Client: The target is a bacterial transcriptional regulator of the HxlR family, with this sequence: MATQQKSLCPINLALEVFGDRWSLLIVRDMMFAGKRHFREFLQSEEGISSNILTERLGKLVECGVLGKTDDPTHKQKAIYSLTPMGIDLLPVVTQIGIWGRKHTAATKASGAPAAALEKGGPPLQKKMRASLRKAHLGRADTA

The starting nanobody, numbered sequentially along its chain, is: EVQLVESGGGVVQPGGSLRLSCVASRIDFELLIMAWYRQTPGNQRDWLATILSNGSAIYADSVKGRFTVSRDNAKNTVYLQMNSLRPEDTALYYCRDFAGDYWGQGTLVTVSS

Predicted starting complex, target first:
């Protein structure tokens, strides 16, 4: 039997990385809630199971979205960081939130961050990207 | 691990003002999207305001024009300035990060004559 060859469309290739239910929620939590540890991700309101979270974090590390620094004594104390590739998802997560606010059942409360991000535009995006680079890539020249 | 500690609540007359504080224990506080909520007994928590890292804020209609949220990233602190207080503002006030996984103990605001 011949195996169907995968599409090389960049949209399809991106969806192979983050097109599941959970990957962009993990990234959202890192970017906007400062989450870095397995137990923090497990607490999400969307209710990801520990088995799925383990698999998704592993996939995101393998494909280069995240980096991981292990705690040799406690697996759940490992620290996850966004890579430059992961930080480049900021506009993607932002646009998903903006679309979701306008077209789905988001409440005023749940959509407020997306509304503010849309209003802030490129200058806000630039500031947030710089802050993410400082927090995740170890820039030592600022607090 | 996020720890959130609210303070500044108290008893105030209608028309009065209070300023609430929320101190967060995170080294990456400047990235956090923060929000204020309140709760009366027997009711769900009501969202009041959300603030981004740059100080941009969105408010619930019920408090727009009376409440102002602000932040001081150097102090890991978010503030809620409450003006023109009404008896209906009596509630336990909470701050919360965007993900909503962690709640502090809250600070009580009582508006009465």
């Amino acid at each position: 039997m011949a195996t169907q060859q995968k599409s090389l469309c960049p949209i399809n290739l991106a969806l192979e990385v983050f097109g599941d239910r959970w990957s962009l929620l993990i990234v959202r939590d890192m970017m906007f809630a400062g989450k870095r540890h397995f137990r923090e991700f497990l607490q999400s309101e969307e209710g990801i199971s520990s088995n799925i979270l383990t698999e998704r974090l592993g996939k995101l590390v393998e494909c280069g979205v995240l980096g991981k620094t292990d705690d040799p004594t406690h697996k759940q104390k490992a620290i996850y960081s966004l890579t430059p590739m992961g930080i480049d998802l900021l506009p993607v997560v932002t646009q998903i939130g903006i679309w979701g606010r306008k077209h789905t059942a988001a409440t005023k409360a749940s959509g407020a961050p997306a509304a503010a991000l849309e209003k802030g535009g490129p200058p806000l995006q630039k500031k947030m990207r710089a802050s993410l680079r400082k927090a995740h890539l170890g820039r030592a020249d600022t607090a | 691990e996020v720890q959130l500690v609210e303070s500044g609540g108290g008893v105030v007359q209608p028309g009065g003002s209070l300023r609430l504080s929320c101190v967060a224990s995170r080294i990456d506080f400047e990235l956090l999207i923060m929000a204020w909520y309140r709760q009366t007994p027997g009711n769900q928590r009501d969202w009041l305001a959300t603030i981004l890292s740059n100080g941009s804020a969105i408010y619930a209609d019920s408090v727009k024009g009376r409440f102002t949220v602000s932040r001081d990233n150097a102090k890991n602190t978010v503030y809620l300035q409450m003006n023109s207080l009404r008896p209906e503002d009596t509630a336990l006030y909470y701050c919360r990060d965007f993900a909503g996984d962690y709640w502090g103990q809250g600070t009580l605001v009582t508006v009465s004559s």

Consultant: Every structure and effect discussed here is a computed prediction, with no binding measurements behind it.

Client: What does L32V+F98Y do to the starting nanobody?

Consultant: This mutant outperforms it in silico and becomes the current lead. In CDR1, valine rests against target A33, as leucine did. In CDR3, tyrosine keeps phenylalanine's contacts with target R28, F32 and P113 and also reaches A33. Binder R26 loses its hydrogen bond to target G34 and its salt bridge to E40, while binder L52 leaves target P113. Since the mutations arrive together, this comparison cannot credit either alone.

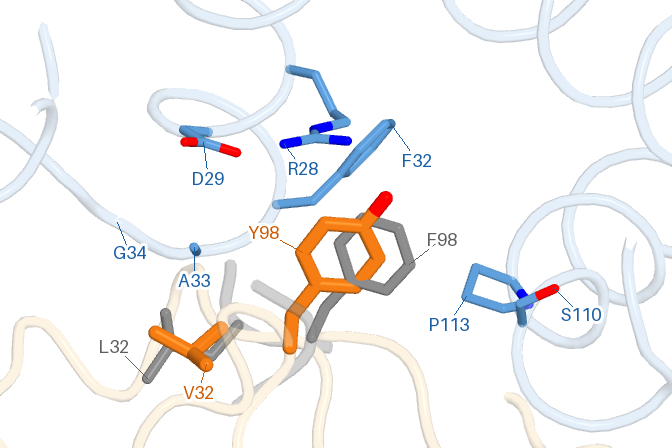
Binder mutations L32V+F98Y near target R28, F32, A33 and P113, with old side chains in gray, new ones in orange and target residues in blue. These views use one predicted model apiece and draw its polar contacts as dashes; the text follows the consensus of the predictions, so the two can differ.

Client: How about L31I, also in CDR1?

Consultant: It is predicted to be neutral, so the current lead keeps leucine. Both side chains touch target G34, and isoleucine trades a contact with target A135 for one with S131. These similarly sized aliphatic residues seem to serve about equally well.

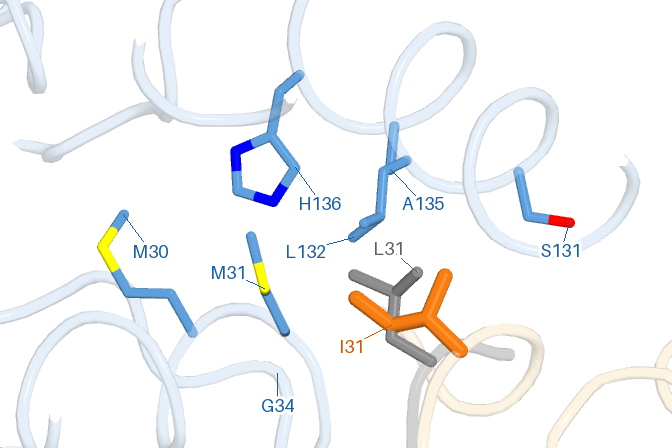
Binder mutation L31I beside target G34, S131, L132 and A135.

Client: What happens with N54W in CDR2?

Consultant: The mutant is predicted to bind more tightly and takes over as the current lead. Asparagine lay against target L124, whereas tryptophan lies along K127 and hydrogen-bonds to S131. Its broad ring and polar NH plausibly suit this partly polar helical surface. Nearby, binder S56 gains a hydrogen bond to the backbone of target A116, and the backbone of binder A57 bonds to target K119. Binder E1 loses its salt bridge with target R39, and binder L31 its contact with target A135.

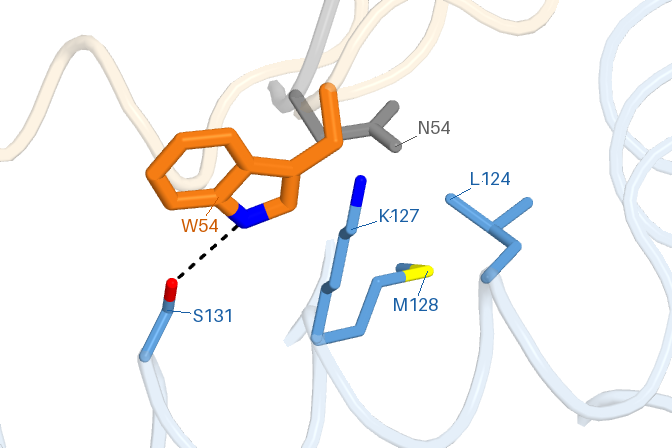
Binder mutation N54W with target L124, K127, M128 and S131.

Client: And an aromatic residue in CDR1, with L31Y?

Consultant: That is predicted to be strongly deleterious, and leucine stays. In the current lead it nestles against target S131 and L132, but with tyrosine no reliable binding arrangement emerges. Given that isoleucine is tolerated, the ring may simply be too bulky here.

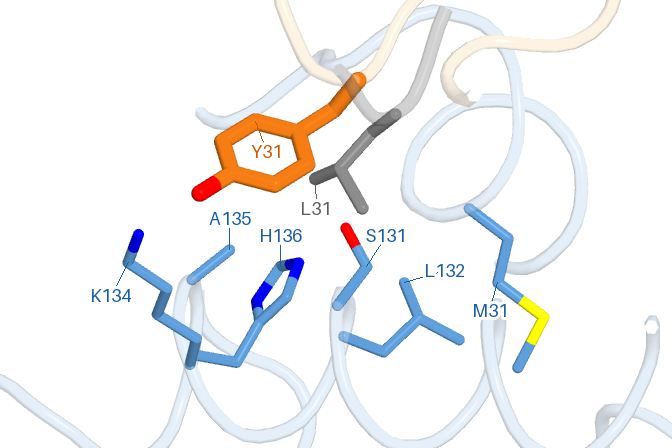
Binder mutation L31Y near target S131, L132 and A135.

Client: How does S56R in CDR2 compare?

Consultant: The modelled interaction gets weaker, so serine is retained. Arginine reaches target K119 and G120, but gives up serine's hydrogen bond to the A116 backbone and puts a positive charge near the lysine. Binder A57 also loses its bond to K119, and binder I58 its contact with target A115. New contacts from binder R26, L31 and W54 apparently fail to compensate.

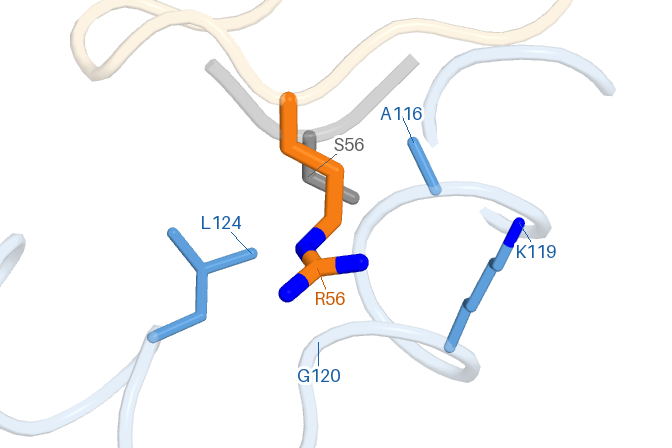
Binder mutation S56R beside target A116, K119 and G120.

Client: What about I58V, further along CDR2?

Consultant: It is predicted to strengthen binding and joins the current lead. Valine keeps isoleucine's contacts with target A115 and A116 and adds A112, while binder W54 picks up target L124. Alanines make a flat, nonpolar helix face, which the shorter side chain may fit more snugly.

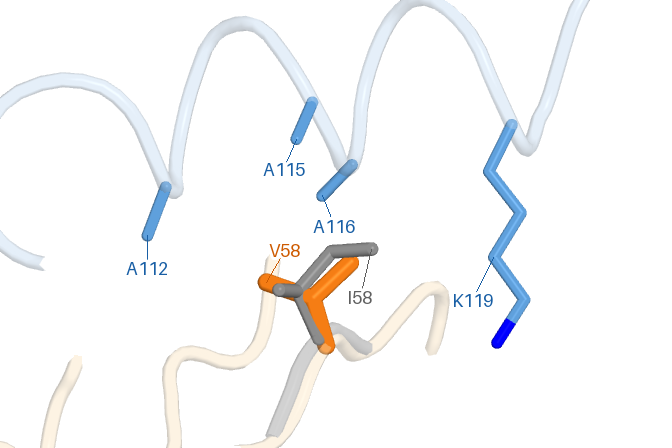
Binder mutation I58V against target A112, A115 and A116.

Client: What does a negative charge do, as in S56D?

Consultant: This mutant underperforms in silico and is set aside. Aspartate touches target K119 without forming a salt bridge, the hydrogen bond to the A116 backbone disappears, and binder W54 loses contact with target M128. Arginine and aspartate both forfeit serine's bond, which suggests that the small hydroxyl matters more than either charge.

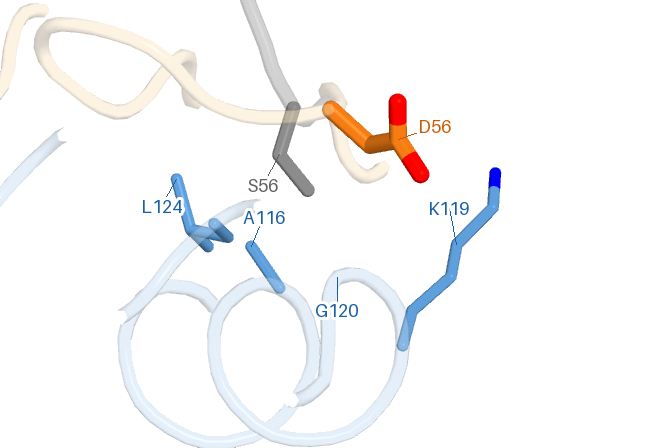
Binder mutation S56D near target A116 and K119.

Client: How does L52W fare in CDR2?

Consultant: It is predicted to weaken binding sharply, so the current lead stands. Leucine makes nonpolar contacts with target A116 and L117. The tryptophan mutant cannot be placed on the target with any confidence, perhaps because the ring has no room against that helix.

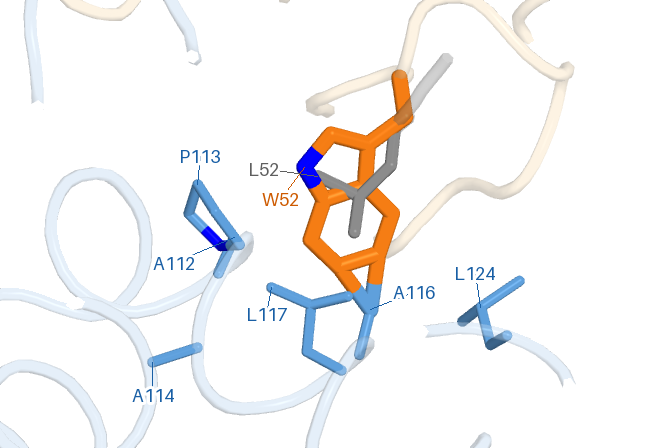
Binder mutation L52W by target P113, A116 and L117.

Client: What if the CDR3 ring is removed, with Y98A?

Consultant: The predicted effect is neutral, and tyrosine stays. Its ring covers target R28, F32 and P113, whereas alanine only grazes F32. Meanwhile, binder L52 gains a contact with target P113, and binder S56 one with target A116. Those might offset the loss, but either way the ring appears dispensable.

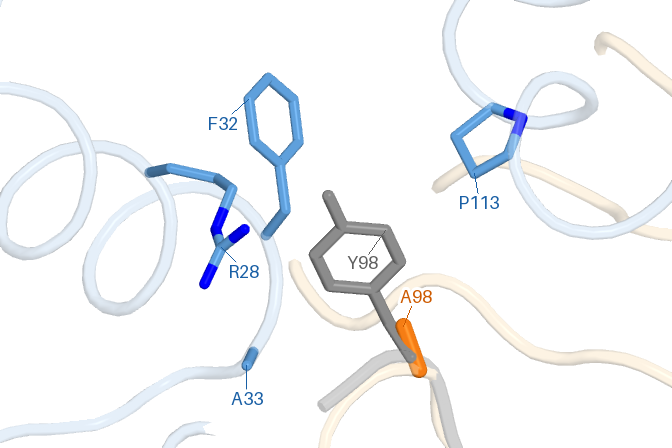
Binder mutation Y98A with target R28, F32, A33 and P113.

Client: And V32L, restoring the original CDR1 residue?

Consultant: It underperforms in silico by a wide margin, so valine is kept. Both residues touch target A33, and binder L52 even regains target P113, so the contacts don't explain the drop. This reversal does isolate binder position 32, and suggests that valine contributed much of the predicted gain from L32V+F98Y.

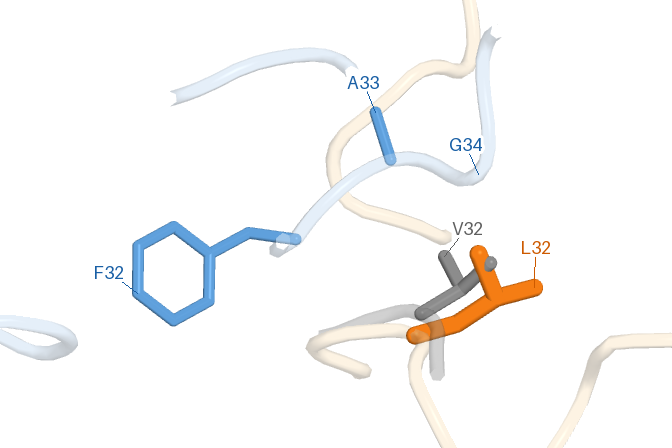
Binder mutation V32L beside target F32, A33 and G34.

Client: What does V32M give?

Consultant: The modelled interaction gets much weaker, and valine again remains. Methionine only brushes target F32 and A33. Binder Y98 loses target F32 and binder W54 loses target M128, although binder L52 gains target P113. Taken with the leucine result, this suggests that a short, beta-branched residue holds the loop in a better shape than a longer one.

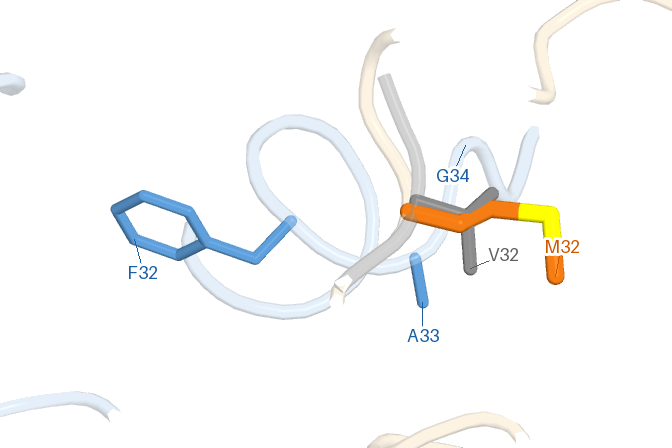
Binder mutation V32M near target F32, A33 and G34.

Client: What about the neighbouring mutation, I33P?

Consultant: This mutant is predicted to bind far more weakly and is not carried forward. Binder I33 lies against target F32 and P113, and its backbone hydrogen-bonds to that of F32. With proline, no dependable complex is modelled. Proline lacks a backbone NH and restricts the chain's shape, so it could disrupt both the bond and the packing.

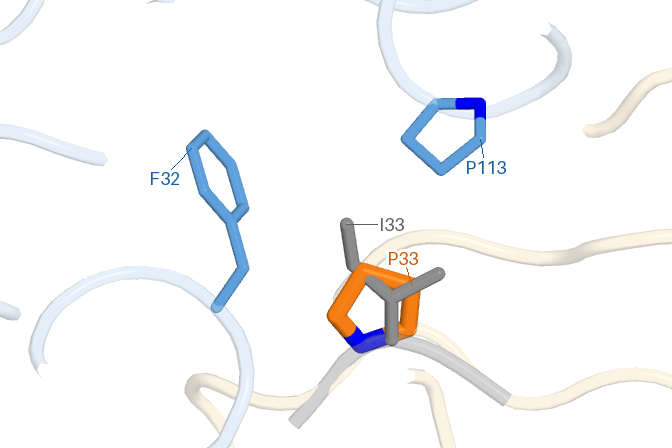
Binder mutation I33P with target F32 and P113.

Client: How does D101Q in CDR3 turn out?

Consultant: It is predicted to be beneficial and enters the current lead. By this stage, aspartate makes only glancing contact with target Q43. Glutamine settles against that residue and hydrogen-bonds to its backbone. The extra length and an amide that can donate a hydrogen bond probably help, as might shedding a negative charge near target E45.

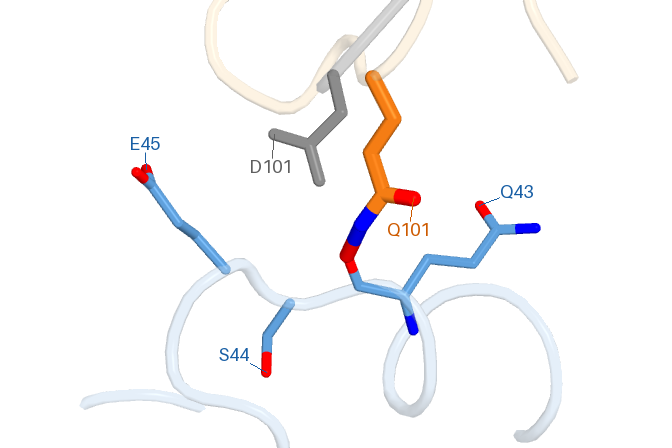
Binder mutation D101Q beside target Q43, S44 and E45.

Client: And A99R, in the same loop?

Consultant: The modelled interaction gets stronger, making this mutant the current lead. Alanine hardly reaches target A33 and K35. Arginine lies against target R28 and A33 and forms salt bridges with E45 and E46, while binder E30 gains a contact with target S131. Pairing with the glutamates seems to outweigh the nearby positive charge of R28.

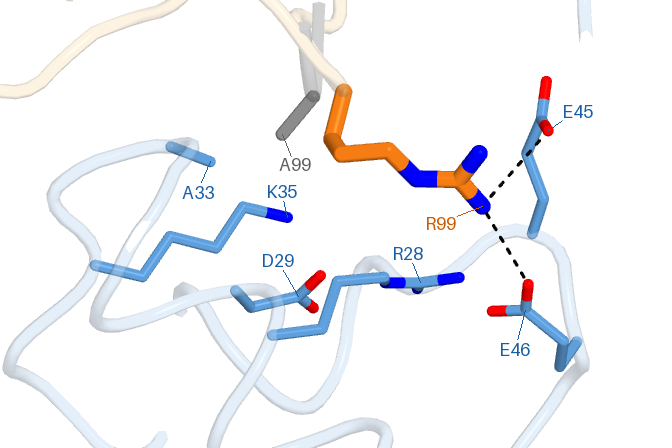
Binder mutation A99R among target R28, A33, K35, E45 and E46.

Client: What is the effect of S53F in CDR2?

Consultant: It is predicted to be deleterious, so serine stays. Serine skims target M128, and phenylalanine merely skims S131. Binder W54 gains packing against target S131 but loses its hydrogen bond to the K127 backbone, and binder E30 loses both its hydrogen bond and its packing with S131. The ring seems to unsettle its neighbours while adding little itself.

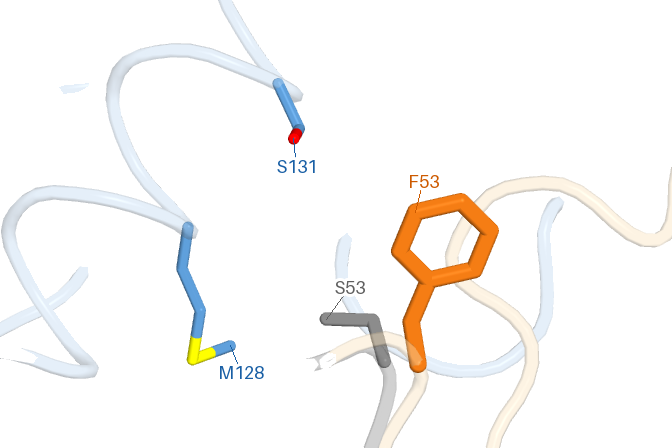
Binder mutation S53F near target M128 and S131.

Client: Which design comes out best overall?

Consultant: The one carrying L32V+N54W+I58V+F98Y+A99R+D101Q. It far outperforms the starting nanobody in silico, and its interface is predicted with confidence.

Its sequence is: EVQLVESGGGVVQPGGSLRLSCVASRIDFELVIMAWYRQTPGNQRDWLATILSWGSAVYADSVKGRFTVSRDNAKNTVYLQMNSLRPEDTALYYCRDYRGQYWGQGTLVTVSS

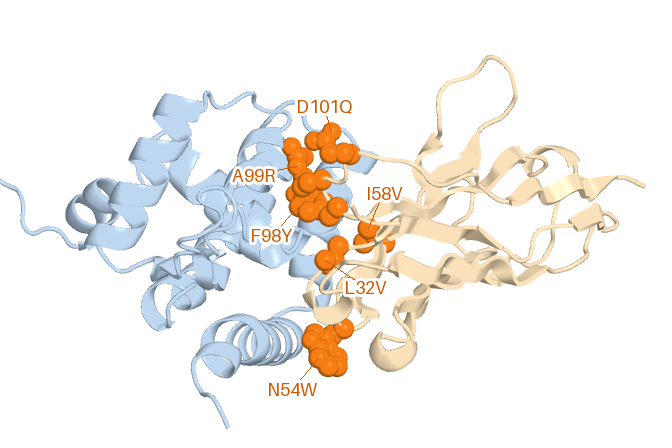
The whole final complex, with the target in pale blue, the binder in pale orange and side chains that differ from the start as orange spheres.

Client: So what does this target want from a binder?

Consultant: The predictions favor compact nonpolar residues in CDR1: leucine or isoleucine at 31 near target S131, valine at 32 against target A33, and I33 with its backbone bonded to target F32. In CDR2, they favor L52 and V58 on the target helix spanning A112 to L117, a small serine at 53, tryptophan at 54 along target L124 to S131, and serine at 56 bonded to target A116.

In CDR3, they favor arginine at 99 for target E45 and E46 and glutamine at 101 for target Q43, while 98 tolerates losing its ring. Binder W47 and T50 add packing around target A112, and binder E30 and D61 pair with target K134 and K108, respectively, though these positions are untested.

The binder changes to avoid, by these predictions, are tyrosine at 31, tryptophan at 52, phenylalanine at 53, longer side chains at 32, proline at 33 and either charge at 56.